The target is a coiled coil domain-containing protein from a Verrucomicrobiales bacterium.

Target sequence: MEKDKAVAQLHKKIDKASRKIDELRLQTHLAKADAKTAFDKRVKTLEEQRNKLRNDIHHFQRNTSDAWEDLAEGCNSSWKELRTSLRNALNEYRSE

Starting nanobody binder, numbered sequentially along the chain: QVQLQESGGGLVQAGGSLRLSCAASGRTDSIDIMGWFRQAPGKEREFVAAIYWNIGITKYVDSVKGRFTISRDNSKNTVYLEMNSLKPEDTAVYYCGAKGPGGGRSASDPGGYYWGQGTQVTVSS

All structures and outcomes here are computed predictions, and none has been checked by experiment.

## Mutant 1: positions 57 and 108

The binder's first mutations are I to V at position 57 and S to N at position 108. I57, in CDR2, rests against target A6, F60 and W68, while S108, in CDR3, grazes target E69.

Were the binder to take on both, the predicted result would be improved binding, so this mutant becomes the parent for further changes. V57 keeps target F60 and W68, N108 makes no lasting contact, and binder S30 and D32 gain contacts with target K80. The smaller valine may let the loops settle differently, though either mutation could be responsible.

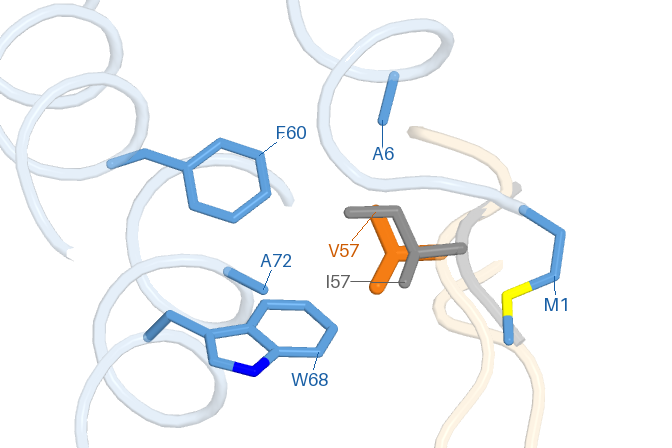
I to V at position 57, with the old side chain gray, the new one orange, and target M1, A6, F60, W68 and A72 blue. Here and below, any dashes link polar atoms that lie close in one sampled model; the text follows the consensus of the predictions, so the two can differ.

## Mutant 2: position 29

D to Q at position 29 neutralizes a CDR1 residue that only brushes target K80.

This variant is predicted to bind about as well as the parent, which stays. Q29 is just as peripheral, so the charge here seems to matter little.

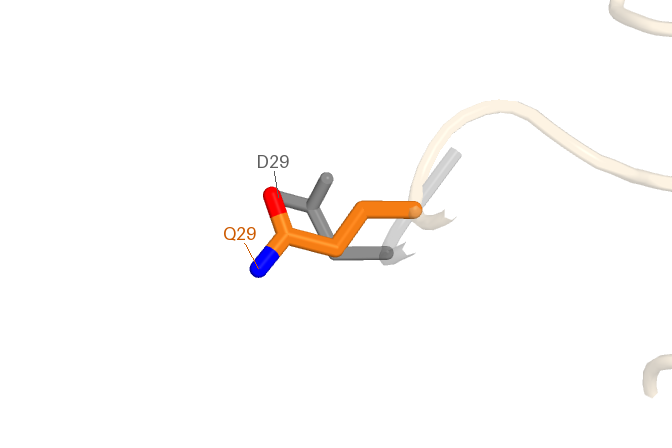
D to Q at position 29, with no target residue near enough to draw.

## Mutant 3: position 32

D to S at position 32 removes a CDR1 salt bridge to target K80. The aspartate also hydrogen bonds through its backbone to target N76.

After this mutation, the binder shows a predicted gain in affinity and becomes the parent. S32 keeps the backbone bond and adds side-chain hydrogen bonds to target E73 and N76. A small, neutral hydroxyl probably suits the neighborhood of acidic E73 better than another negative charge.

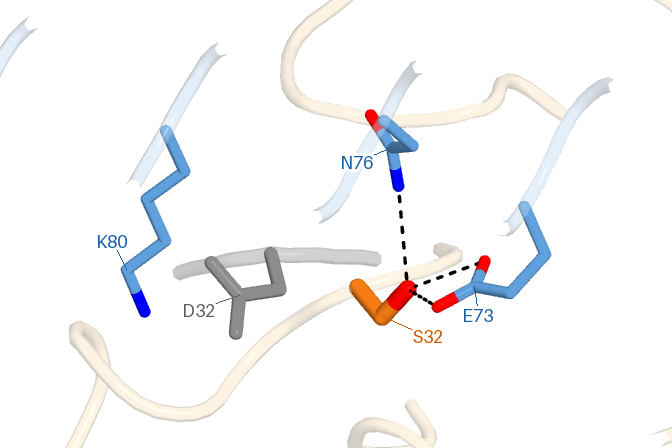
D to S at position 32, beside target E73, N76 and K80.

## Mutant 4: positions 52 and 107

Y to L at position 52 comes with A to Y at position 107. Y52, in CDR2, lies across target W68, E69, A72, E73 and N76. Both its side chain and the backbone of binder A107 hydrogen bond to target E69.

Once these are in the sequence, predicted affinity is far lower, and the parent stays. The binder shifts, leaving L52 against target F60 and A72, while Y107 keeps the backbone bond. Leucine probably cannot replace the ring's broad coverage, although added bulk at 107 may contribute.

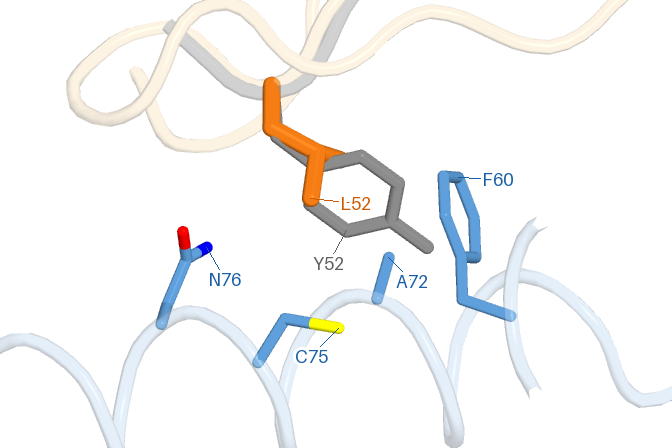
Y to L at position 52, with the old binder laid onto the new pose, near target F60, A72, C75 and N76.

## Mutant 5: position 55

I to E at position 55 changes a CDR2 side chain nestled among target L10, A72, C75 and N76.

The variant's computed affinity comes out far behind the parent's, and it is dropped. No reliable bound arrangement emerges. The likely problem is the cost of burying a charge in a mostly nonpolar patch.

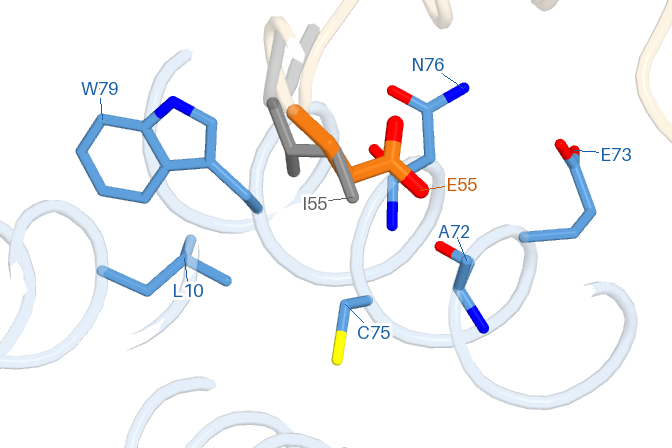
I to E at position 55, laid onto the parent's pose, among target L10, A72, C75, N76 and W79.

## Mutant 6: positions 32 and 106

This mutant combines S to Y at position 32 with S to D at position 106. S32 hydrogen bonds to target E73 and N76, and S106 skims target E69.

Were the binder to adopt both, the expected result would be a large loss of binding, so neither is kept. Its placement on the target becomes uncertain. Tyrosine may crowd the helix, aspartate may repel target E69, or both.

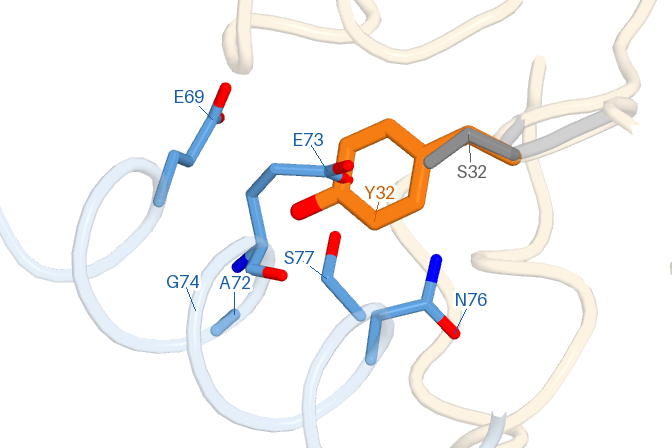
S to Y at position 32, laid onto the parent's pose, near target E73, N76 and S77.

## Mutant 7: positions 30 and 58

Next come S to Y at position 30 and T to Y at position 58. S30 lightly touches target K80, while T58 hydrogen bonds to the backbone of target M1 through both its backbone and side chain.

This variant is a much weaker predicted binder than the parent and is set aside. Y30 remains peripheral, and Y58 leans on target M1 without those bonds. Binder Y52 and A107 also lose their hydrogen bonds to target E69, suggesting a disturbance that spreads beyond the mutated sites.

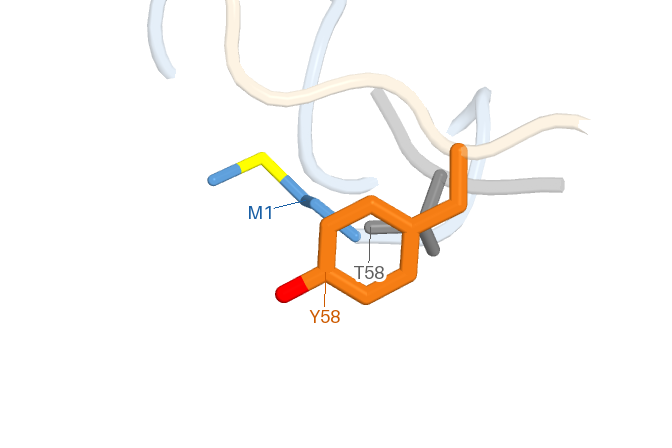
T to Y at position 58, beside target M1.

## Mutant 8: positions 54 and 58

N to K at position 54 is paired with T to V at position 58. N54 sits against target N76 and K80 and hydrogen bonds to N76 and R83. Binder T58 holds target M1.

After these mutations, the binder shows a large predicted loss in affinity, and the parent stands. The modelled complex is too uncertain to read. Lysine plausibly repels target K80 and R83, and valine lacks the hydroxyl that bonds to M1.

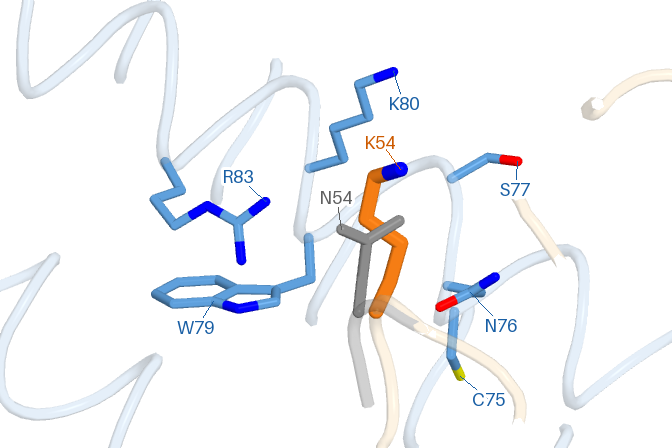
N to K at position 54, laid onto the parent's pose, near target N76, W79, K80 and R83.

## Mutant 9: positions 52 and 106

Here the mutations are Y to N at position 52 and S to G at position 106. Y52 spans the target helix from W68 to N76, whereas binder S106 hardly reaches target E69.

With both in the sequence, computed affinity is far lower, and neither carries forward. There is no dependable pose to inspect. Asparagine is probably too small to stand in for the ring, and glycine may loosen CDR3.

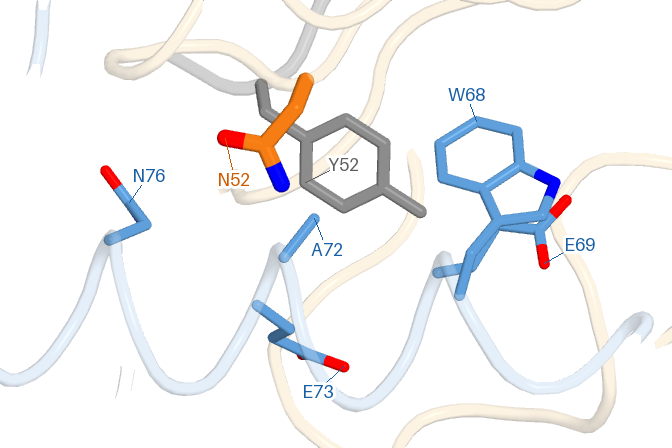
Y to N at position 52, with target W68, E69, A72, E73 and N76.

## Mutant 10: positions 55 and 57

I to L at position 55 accompanies V to G at position 57. I55 fits against target L10, A72, C75 and N76, and binder V57 against target F60 and W68.

Set against the parent, predicted affinity comes out far behind, so the pair is discarded. The binder cannot be placed with confidence. Glycine removes a hydrophobic side chain and leucine branches differently from isoleucine, so either could spoil the fit.

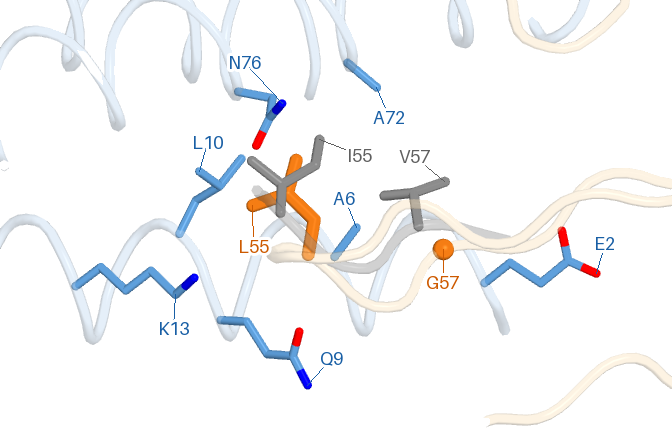
I to L at position 55 and V to G at position 57, near target A6, L10, A72 and N76.

## Mutant 11: positions 54 and 102

This mutant carries N to Y at position 54 and G to H at position 102. N54 contacts target N76, K80 and R83, while binder G102, in CDR3, has no regular target partner.

Were the binder to take these on, modelled binding would improve, and this becomes the parent. Y54 gives up the side-chain hydrogen bonds but keeps its backbone bond to target N76 and lies against N76, K80 and R83. The long lysine and arginine stems may make a good bed for a ring. Binder H102 finds no steady contact, though this pair alone cannot exclude an indirect effect.

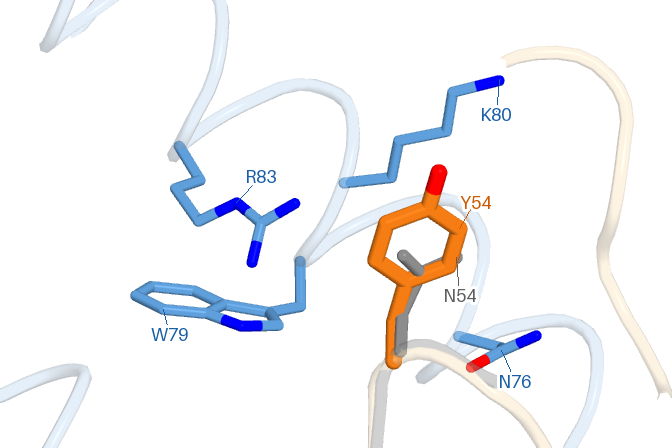
N to Y at position 54, beside target N76, W79, K80 and R83.

## Mutant 12: positions 52 and 106

Y to W at position 52 joins S to N at position 106. In this parent, Y52 covers target W68, E69, A72 and E73, and both old residues hydrogen bond to E69.

The variant is predicted to be little different from the parent, which is retained. Both bonds disappear, but W52 reaches target N76 and binder R105 forms a salt bridge with target D70. The gains and losses may cancel.

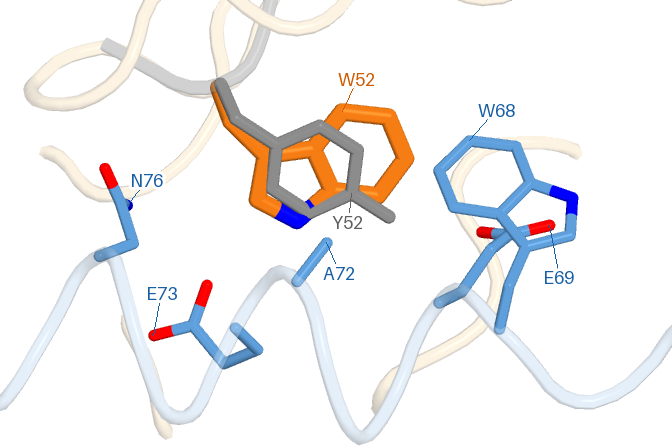
Y to W at position 52, against target W68, E69, A72, E73 and N76.

## Mutant 13: position 54

Y to N at position 54 removes the ring lying on target N76, K80 and R83, leaving binder H102 in place.

After this reversal, the binder shows a predicted loss in affinity, so Y54 stays. N54 recovers hydrogen bonds to target N76 and R83, but these appear to be worth less than the ring's packing. This single mutation isolates tyrosine's advantage.

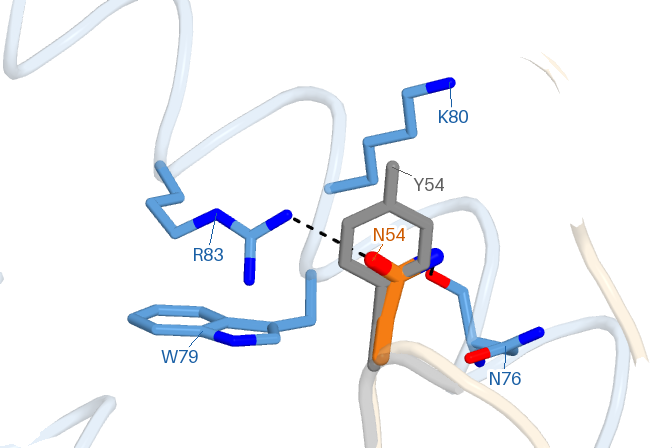
Y to N at position 54, beside target N76, W79, K80 and R83.

## Mutant 14: positions 52 and 108

Y to W at position 52 now comes with N to M at position 108. Y52 rests on target W68, E69, A72 and E73, while binder N108 has no consistent target contact.

Once both are in the sequence, predicted affinity is higher, giving a new parent. W52 extends to target N76 and hydrogen bonds to E73, while binder M108 still finds no steady partner. The larger ring may help, but it brought no net gain in mutant 12. Keeping binder S106, or an indirect effect of M108, could explain the difference.

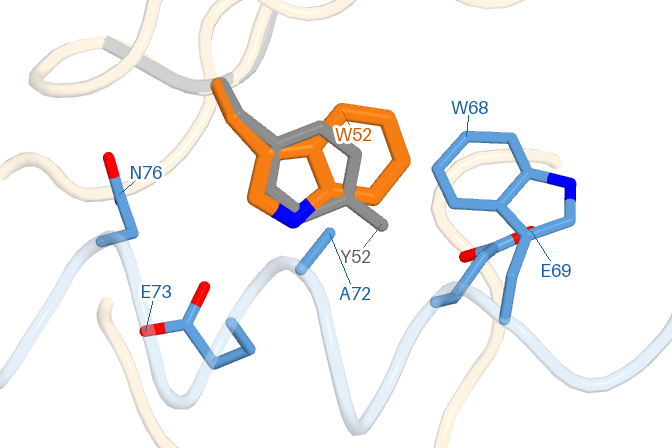
Y to W at position 52, with target W68, E69, A72, E73 and N76.

## Mutant 15: positions 52 and 53

The mutations are W to L at position 52 and W to H at position 53. W52 stretches from target W68 to N76, while binder W53 only grazes N76.

This variant's modelled affinity comes out far behind the parent's, and it is not kept. The binder shifts, and L52 loses target W68, E69 and the hydrogen bond to E73. Binder H53 remains marginal. As in mutant 4, the missing ring at 52 is the likely, though unisolated, cause.

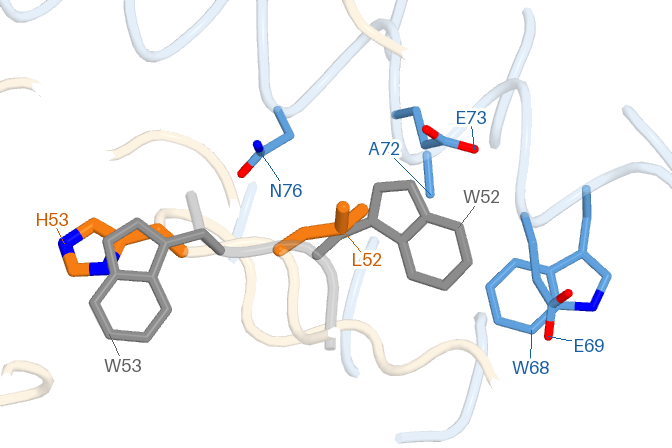
W to L at position 52 and W to H at position 53, near target W68, E69, A72, E73 and N76.

## Mutant 16: positions 54 and 109

Y to N at position 54 is combined with D to S at position 109. Y54 lies on target N76, K80 and R83, and binder D109, in CDR3, has no stable target contact.

Were the binder to take on both, the predicted result would be a loss of binding, so the parent remains. N54 again hydrogen bonds to target R83, and binder S109 gains no partner. Losing the ring probably explains this, as in mutant 13.

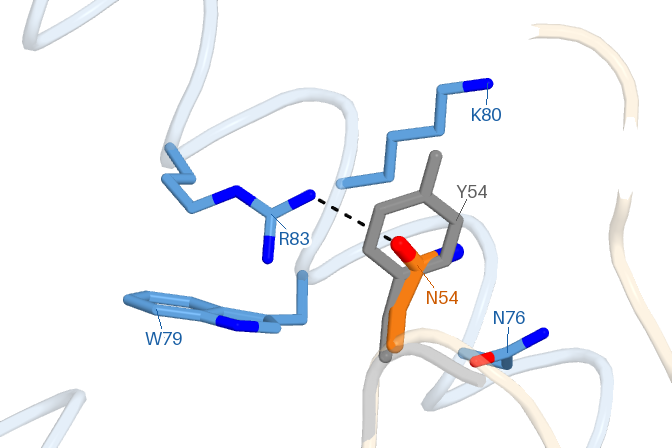
Y to N at position 54, with target N76, W79, K80 and R83.

## What the target wants

The best design is mutant 14, which builds on mutants 1, 3 and 11. It has a confidently modelled interface and is predicted to bind far better than the starting nanobody.

Final sequence: QVQLQESGGGLVQAGGSLRLSCAASGRTDSISIMGWFRQAPGKEREFVAAIWWYIGVTKYVDSVKGRFTISRDNSKNTVYLEMNSLKPEDTAVYYCGAKGPHGGRSAMDPGGYYWGQGTQVTVSS

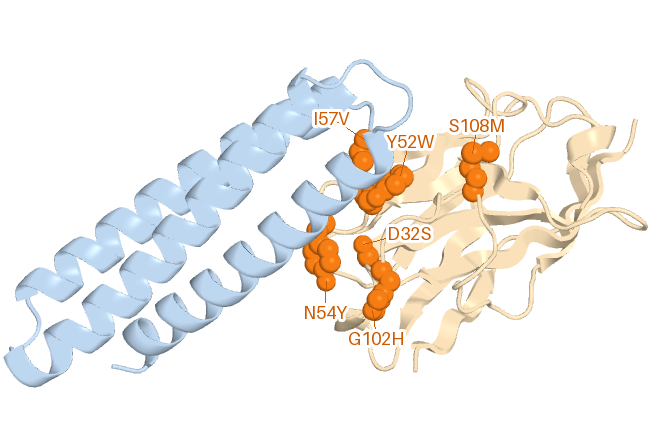
The final complex, with the target pale blue, the binder pale orange and side chains that differ from the start as orange spheres.

The predictions favor an interface carried by CDR2. That means a large aromatic at binder position 52, across target W68 to N76, and tyrosine at 54, against target K80 and R83. They also favor branched hydrophobics: isoleucine at 55, by target L10, A72 and C75, and valine at 57, by target W68.

Around that core, they favor small hydrogen bonders: binder S32 for target E73 and N76, and binder T58 for target M1. Binder K59, S106 and the A107 backbone hold target E69. Binder H102 and M108 are carried along without a demonstrated role.

The predictions argue most directly against a negative charge at 55 and against trading the ring at 54 for asparagine. Paired mutations also suggest avoiding smaller, nonaromatic residues at 52, a positive charge at 54, glycine at 57, bulk at 32 and the loss of threonine at 58.